The target was a DUF6233 domain-containing protein from Streptomyces.

Target sequence (residues cited without a prefix): MNDLPADLPRLHVIRTWLDLQLQTVDEAIRAAEQQAEEDAAAPGWWVQWRRRRIGRPRTGVLHRTGCWLPGTPDLTATELVAALAEHGDRIETCPVCQPDRPEA

Starting antibody Fv (heavy chain H: and light chain L:, each numbered sequentially): VH: QVQLVESGGGVVQPGRSLRLSCAASGFTFDNYNDHWVRQAPGKGLEWVALINQGGSVKYYADSVKGRFTISRDNSKNTVYLQVNTLRAEDTALYYCARLVGYSSGGEDILRAYWGQGTLVTVSS VL: QSVLTQPPSVSAAPGQMVTISCSGSSSDINFIFGSWYQHLPGTAPKLLIYDSDDRASGIPDRFSGSKSGTSVTLGITGLQTGDEADYYCGTVDSKDKSEVFGGGTKLTVL

Modelled complex:
Amino acid sequence: MNDLPADLPRLHVIRTWLDLQLQTVDEAIRAAEQQAEEDAAAPGWWVQWRRRRIGRPRTGVLHRTGCWLPGTPDLTATELVAALAEHGDRIETCPVCQPDRPEA
Amino acid sequence: QVQLVESGGGVVQPGRSLRLSCAASGFTFDNYNDHWVRQAPGKGLEWVALINQGGSVKYYADSVKGRFTISRDNSKNTVYLQVNTLRAEDTALYYCARLVGYSSGGEDILRAYWGQGTLVTVSS
Amino acid sequence: QSVLTQPPSVSAAPGQMVTISCSGSSSDINFIFGSWYQHLPGTAPKLLIYDSDDRASGIPDRFSGSKSGTSVTLGITGLQTGDEADYYCGTVDSKDKSEVFGGGTKLTVL
Repeated sequence: MNDLPADLPRLHVIRTWLDLQLQTVDEAIRAAEQQAEEDAAAPGWWVQWRRRRIGRPRTGVLHRTGCWLPGTPDLTATELVAALAEHGDRIETCPVCQPDRPEA
Repeated sequence: QVQLVESGGGVVQPGRSLRLSCAASGFTFDNYNDHWVRQAPGKGLEWVALINQGGSVKYYADSVKGRFTISRDNSKNTVYLQVNTLRAEDTALYYCARLVGYSSGGEDILRAYWGQGTLVTVSS
Repeated sequence: QSVLTQPPSVSAAPGQMVTISCSGSSSDINFIFGSWYQHLPGTAPKLLIYDSDDRASGIPDRFSGSKSGTSVTLGITGLQTGDEADYYCGTVDSKDKSEVFGGGTKLTVL
């Protein structure tokens, strides 16, 4: 149950080793948090615009990264919110990839 | 312009395996997915499998799940179909096709390129 | 069980018009990404129509696509003898994330 030595010198060696392990974990946590922030800022959506019809507003289909149809994700969450505000319900949701929508 | 050339077909016994290849030439700026589509003698087209450009997204028809594996080597611009545990009903002309995504510049346009096919015959 | 149903054959004279229908058998069939392919004997299939009503590059405007309810239709006007081919509809089954084709329609130009 209690595996710790009773003497101060060995207790201090153990503490120093644990501090080094914590430092390694803290560095890994910081790297993971930075990667998650970079991923959240990356473009993750794209709009497939339908062929424009004379005299009619533009319509499209919203896709997520990794959809069945090939496309280049070029909208961040902020840019998508702006596009949805401009075009409203004229942008439909792809039934295959079923993209999530960020909050307005 | 993209050109696709399939290879690796042949006559094999049931239960054996083949690896089909689809070599692409030409440059593609836009995103694309690659497909395998087959046609059995006297039958219509049957979709078999899809792989995306990066190789991380793969889909299979129910008729081939667990037996066929699609893969790609982007350094060779080549898509593969490993066809295992072959059955008589897998006898078909196997096409590869590249579906190139929507281009920039005003209208989104989908383009499709097809090879001429490679024949797989499963005969005992 | 999603089967796309096409007529097995259609025919008309040169210069006339035909339509080829394609119906899905369940609500899992979605034609938002409906397609039409021409398959001439001895050649690779060729994309005619995508997204139900958009012509592929290089396809003449006498080929048209439309969607109505749970079906799509290919229209061909000004028929030419070179239009004799098999025609396939296709779409995506959104539940299984798989592509499906119809059984094909043989067009004869008499």

All structures and binding effects reported here came from computation rather than measurement.

## Step 1

H:Y32V, H:Y102F and L:S98T were introduced together. H:Y102, in CDR-H3, had rested against W46, Q48 and L69, while H:Y32 only grazed P70 and L:S98 grazed W68. The variant brought no predicted gain or loss and was not retained. H:F102 kept W46 and Q48 and formed backbone hydrogen bonds with P70 and T72, perhaps offsetting the loss of the H:D108 bond to W49.

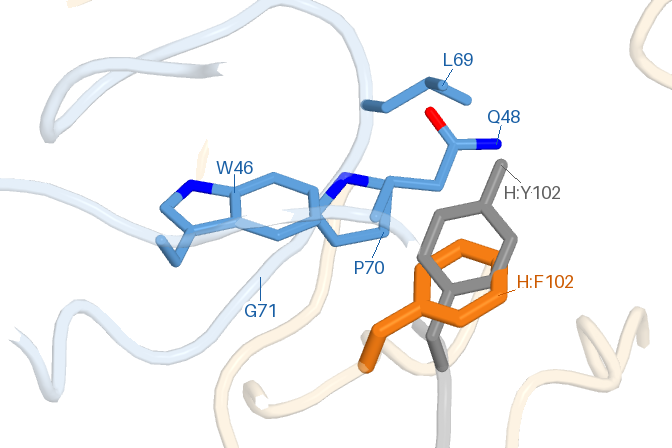
H:Y102F near W46, Q48, L69 and P70, with the old side chain gray, the new one orange and target residues blue. Throughout, dashed lines are the polar contacts of just the one model drawn; some don't hold up in repeat predictions, and the text doesn't count them.

## Step 2

L:F33Y, L:S94K and L:E99A altered CDR-L1 and CDR-L3. L:F33 had contacted H63, L69, C94 and V96, L:S94 lay against P95 and V96, and L:E99 against W68. Recognition was predicted to continue essentially unaltered, and the incumbent stayed. L:Y33 hydrogen-bonded to H63, but the mutated positions gave up V96 and W68, so the changes may have cancelled.

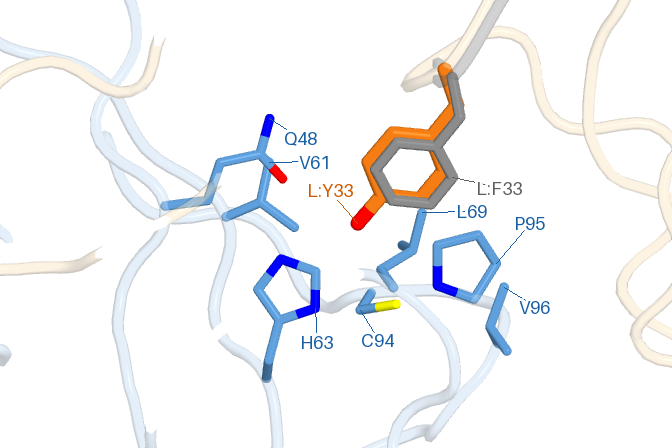
L:F33Y among H63, L69, C94, P95 and V96.

## Step 3

L:I32F and L:Y50K accompanied a repeat of L:S94K. L:I32, in CDR-L1, had touched V61 and P95, whereas the framework residue L:Y50 had no lasting contact. The prediction, in short, was little change, and the starting design remained. The larger L:F32 also reached E92, but L:K94 only skimmed P95 and V96.

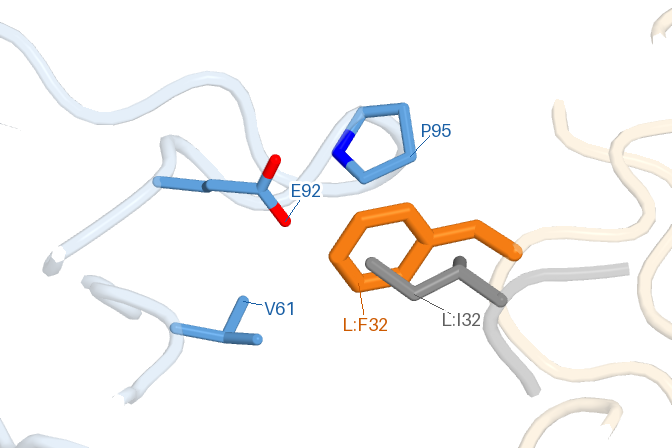
L:I32F beside V61, E92 and P95.

## Step 4

H:L50Q, H:G106R and L:I32W came next. H:L50, in CDR-H2, had leaned on W68, H:G106 brushed R58, and L:I32 met V61 and P95. The combination was affinity-neutral in the model and was set aside. H:Q50 added a hydrogen bond to the W68 backbone, H:R106 found no stable partner, and L:W32 reached E92. As in step 3, an aromatic at L:32 extended contact without evident benefit.

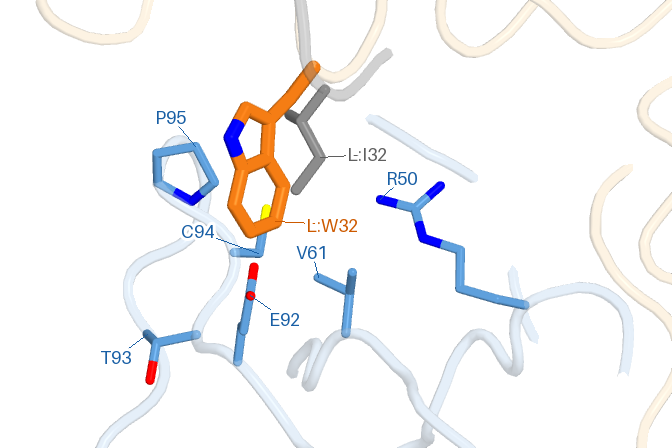
L:I32W with V61, E92 and P95.

## Step 5

H:L50V was combined with H:G101W and H:D108M in CDR-H3. H:L50 had contacted W68, H:G101 skirted P70, and H:D108 touched W49 and hydrogen-bonded to its backbone. The variant was predicted to bind about as well as the incumbent, which was kept. H:V50 held W68, H:W101 covered L69 and P70, and H:M108 met W46 and Q48 while pairing with the W49 backbone. The binder shifted, however, and H:N31 lost G71, possibly a cost of accommodating the added bulk.

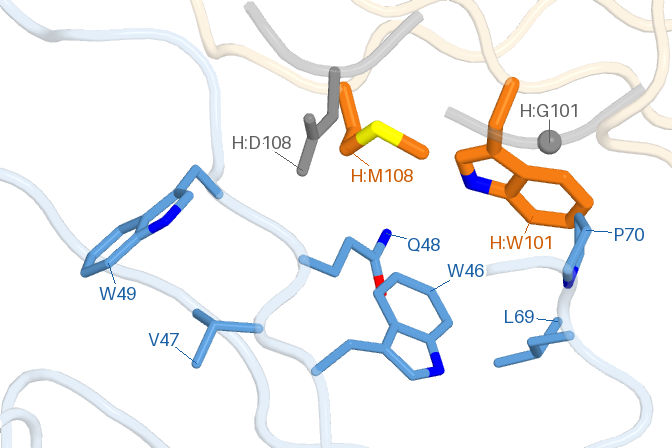
H:D108M and H:G101W near W46, Q48, W49, L69 and P70.

## Step 6

H:V57E changed a CDR-H2 residue that had only brushed G66. Recognition was predicted to improve, and the variant became the incumbent. H:E57 settled against G66 and formed a salt bridge with R64. Pairing a carboxylate with this arginine probably explained the gain, which came despite the loss of the H:D108 bond to W49.

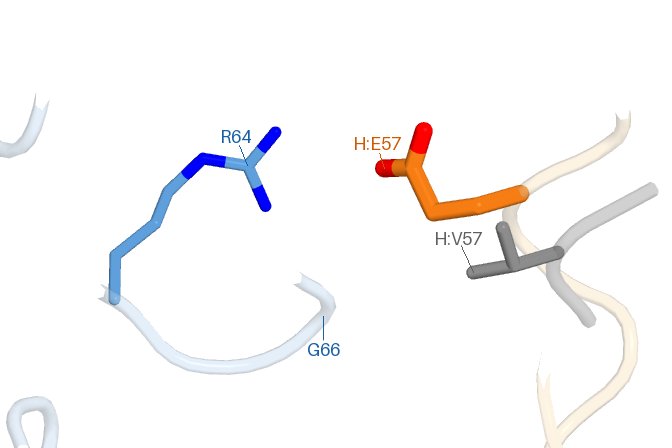
H:V57E beside R64 and G66.

## Step 7

H:L50I, L:D53H and L:D54I replaced a leucine lying against W68 and the CDR-L2 aspartates that formed salt bridges with R53 and R51, respectively. The computed verdict was likely worse binding, and the mutations were discarded. The variant could not be placed reliably on the target, so its contacts were unknown. Removing acids opposite an arginine-rich loop was a plausible cause, although H:L50I could have contributed.

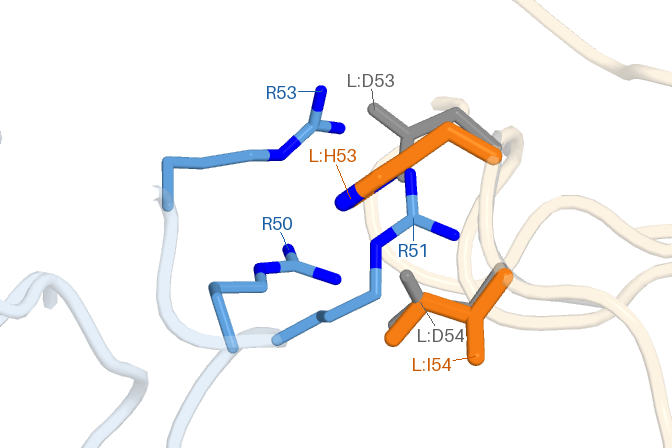
L:D53H and L:D54I near R50, R51 and R53, with the variant superimposed on the earlier design's pose.

## Step 8

H:D108T, H:L110F and L:I32L were made together. In the incumbent, H:D108 had no persistent contact, H:L110 touched P70, and L:I32 met V61 and P95 while its backbone bonded to R50. The combination was strongly affinity-enhancing in the model and became the incumbent. H:T108 lay against Q48 and hydrogen-bonded to the W49 backbone, H:F110 spread across Q48, L69 and P70, and L:L32 kept only V61. Firmer anchoring of CDR-H3 on the target strand seemed the likeliest explanation, though no mutation could be credited alone.

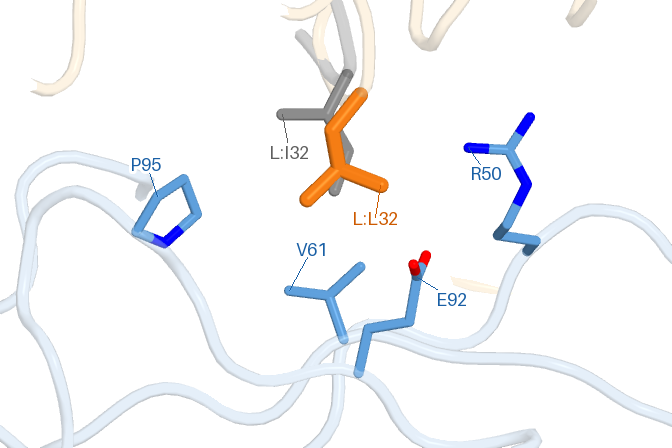
L:I32L near R50, V61 and P95.

## Step 9

H:L50K put a charged side chain where leucine had rested on W68. The variant was predicted to bind worse and was dropped. H:K50 scarcely reached the tryptophan, and L:K97 now lay near the like-charged R64. Since glutamine and valine had kept W68 contact in neutral combinations, the site appeared to tolerate uncharged alternatives better than lysine.

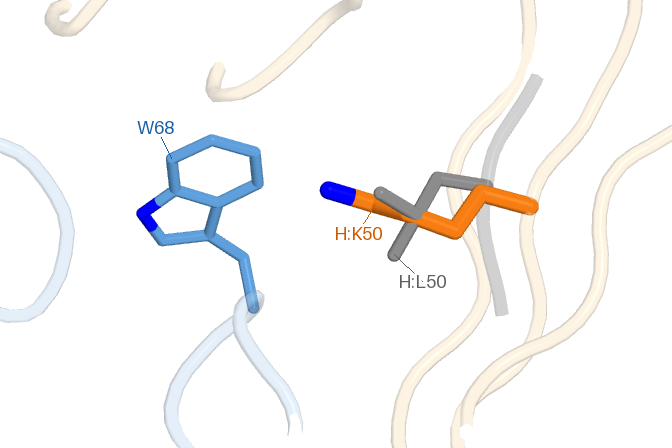
H:L50K beside W68.

## Step 10

H:N31V, H:E107M and L:V92M were combined. H:N31, in CDR-H1, had lain along P70, G71 and T72, hydrogen-bonding to the last. H:E107 touched R51 and bonded to the R52 backbone, and L:V92 contacted W68 and V96. Recognition was predicted to deteriorate sharply, so the incumbent stood. H:V31 and L:M92 kept their neighbours, but H:M107 only grazed W49, R50 and R51. Losing the hydrogen bonds to T72 and R52 may have been responsible.

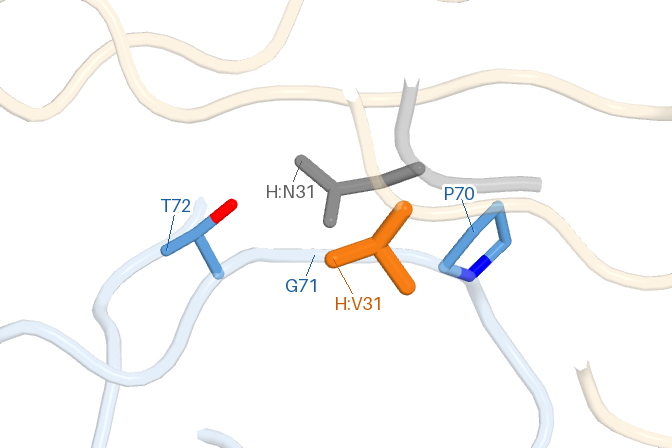
H:N31V along P70, G71 and T72.

## Step 11

H:N33T, H:G101R and L:Y50R followed. H:N33, in CDR-H1, had hydrogen-bonded to the W68 backbone, H:G101 skirted P70, and L:Y50 had no regular partner. In short, much worse binding was predicted, and none was retained. H:T33 touched P70 without the W68 bond, H:R101 pressed against W46, P70 and G71, and L:R50 remained unengaged. A charge beside this largely nonpolar surface was one suspect, as was adding arginines near an arginine-rich target.

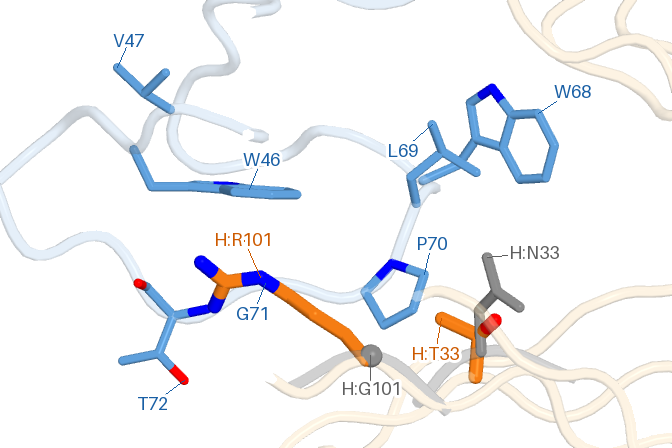
H:N33T and H:G101R near W46, W68, P70 and G71.

## Step 12

H:N52L, H:G106S and H:F110W altered CDR-H2 and CDR-H3. H:N52 had brushed G66 and C67, the H:G106 backbone bonded to R58, and H:F110 covered Q48, L69 and P70. The set was affinity-reducing in the model and was rejected. H:L52 remained peripheral and H:W110 additionally reached W46, but H:S106 lacked the R58 bond and H:E57 lost its salt bridge with R64. These polar losses probably outweighed the extra aromatic contact.

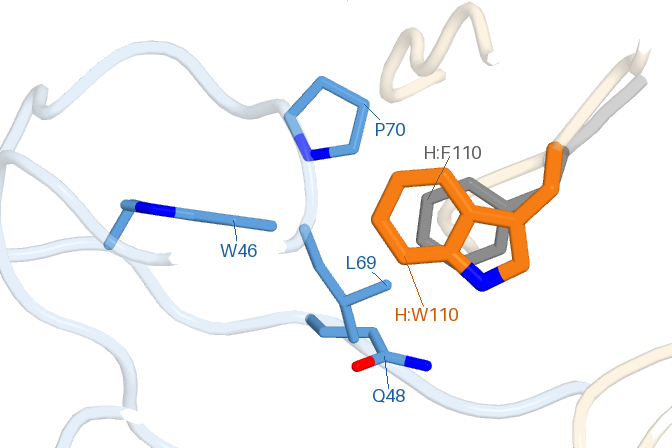
H:F110W against W46, Q48, L69 and P70.

## Step 13

H:T108S removed a methyl group from the residue that touched Q48 and hydrogen-bonded to the W49 backbone. Predicted to bind worse, the variant was not kept. H:S108 preserved these interactions, so its own contacts did not explain the decline. Threonine's branched side chain may have favored a strand-like conformation, and further away L:F33 lost V61 and L:D51 its bond to R50.

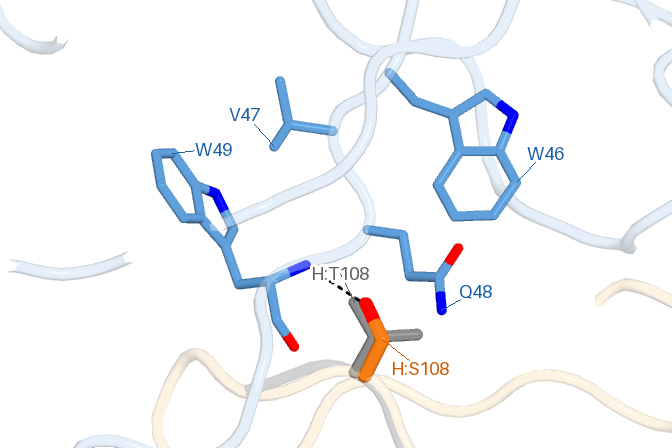
H:T108S beside Q48 and W49.

## Step 14

H:G101D placed an acid where glycine had just reached P70. Recognition was expected to deteriorate greatly, and the incumbent was unchanged. H:D101 lay against P70 without a salt bridge or hydrogen bond to the target. Tryptophan here had belonged to a neutral variant and arginine to a much poorer one, suggesting that burying charge mattered more than size alone.

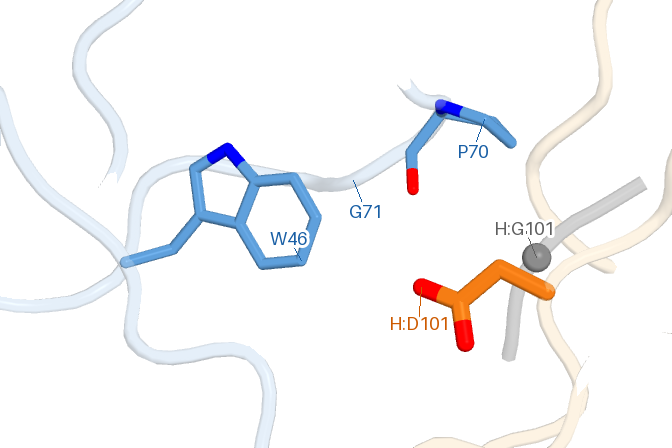
H:G101D near W46, P70 and G71.

## Step 15

H:N33T returned with H:E107Y and L:D54E. H:N33 had bonded to the W68 backbone, H:E107 touched R51 and bonded to the R52 backbone, and L:D54 paired with R51 and R53. The computed verdict was likely better binding, and this became the incumbent. H:T33 kept the W68 bond and touched W68 and P70, while L:E54 retained the R51 salt bridge. H:Y107 lay along W49, R50 and R51 and hydrogen-bonded to R51. Aromatic rings suit tryptophan and arginine neighbours, though the tyrosine's share was not isolated. The result also cast suspicion on the arginines in step 11.

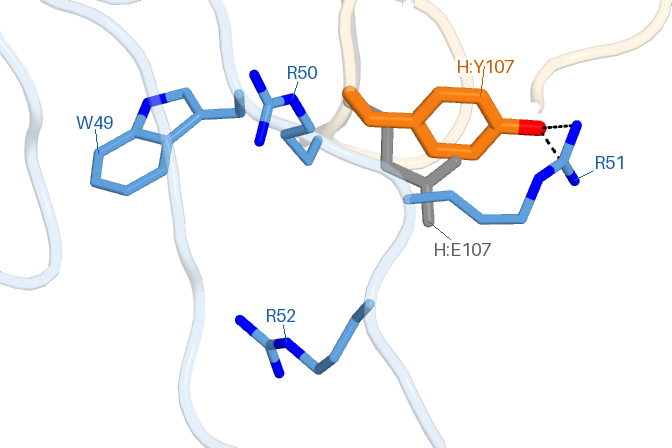
H:E107Y alongside W49, R50 and R51.

## Step 16

H:N52F, H:Y59N and L:V92E replaced residues that had, respectively, touched G66, grazed R64, and contacted W68 and V96. The combination was predicted to reduce affinity and was discarded. H:F52 met T65 and G66, H:N59 made no lasting contact, and H:L50 lost W68. L:E92 kept the valine's neighbours, but its carboxylate probably suited their nonpolar surfaces poorly.

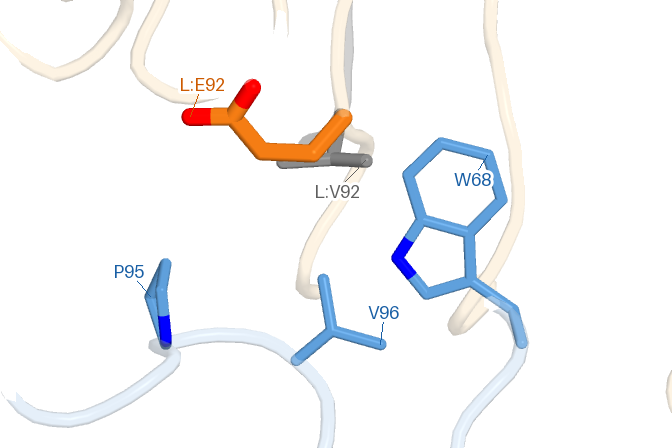
L:V92E near W68, P95 and V96.

## The resulting design

The best design was that of step 15, carrying H:N33T, H:V57E, H:E107Y, H:D108T, H:L110F, L:I32L and L:D54E. It was predicted to bind far better than the starting antibody, although its modelled interface was only moderately certain.

Final sequence: VH: QVQLVESGGGVVQPGRSLRLSCAASGFTFDNYTDHWVRQAPGKGLEWVALINQGGSEKYYADSVKGRFTISRDNSKNTVYLQVNTLRAEDTALYYCARLVGYSSGGYTIFRAYWGQGTLVTVSS VL: QSVLTQPPSVSAAPGQMVTISCSGSSSDINFLFGSWYQHLPGTAPKLLIYDSDERASGIPDRFSGSKSGTSVTLGITGLQTGDEADYYCGTVDSKDKSEVFGGGTKLTVL

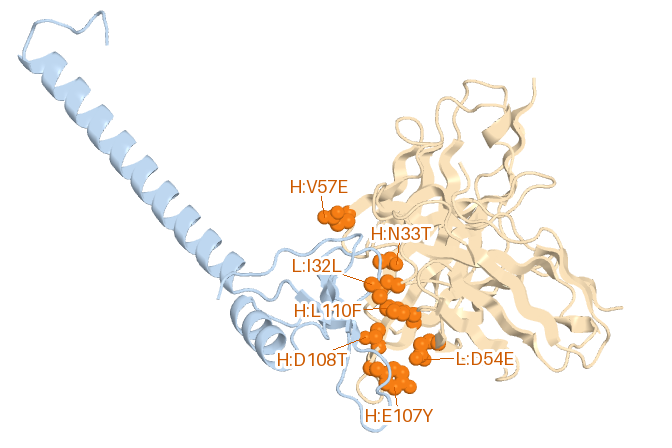
The final complex, with the target pale blue, the binder pale orange and side chains differing from the start as orange spheres.

The predictions favored a largely uncharged core over W68, L69 and P70, supplied by H:T33, H:L50, H:F110 and L:V92, with the aromatic L:F33 extending to H63 and P95. Along Q48 to R51, they favored threonine over serine at H:108, bonded to the W49 backbone, with tyrosine at H:107 and glycine at H:106. At the margins, the preferred design had H:N31 hydrogen-bonding to T72 and acids facing arginines: H:E57 with R64, L:D53 with R53 and L:E54 with R51.

The clearest things to avoid were aspartate at H:101 and lysine at H:50, each unfavorable on its own in the model. Combined mutations also argued, less firmly, against arginine at H:101, an acid at L:92 and removal of the CDR-L2 acids. Larger aromatics at L:32 or tryptophan at H:110 reached more of the target, but appeared in no variant with a predicted gain.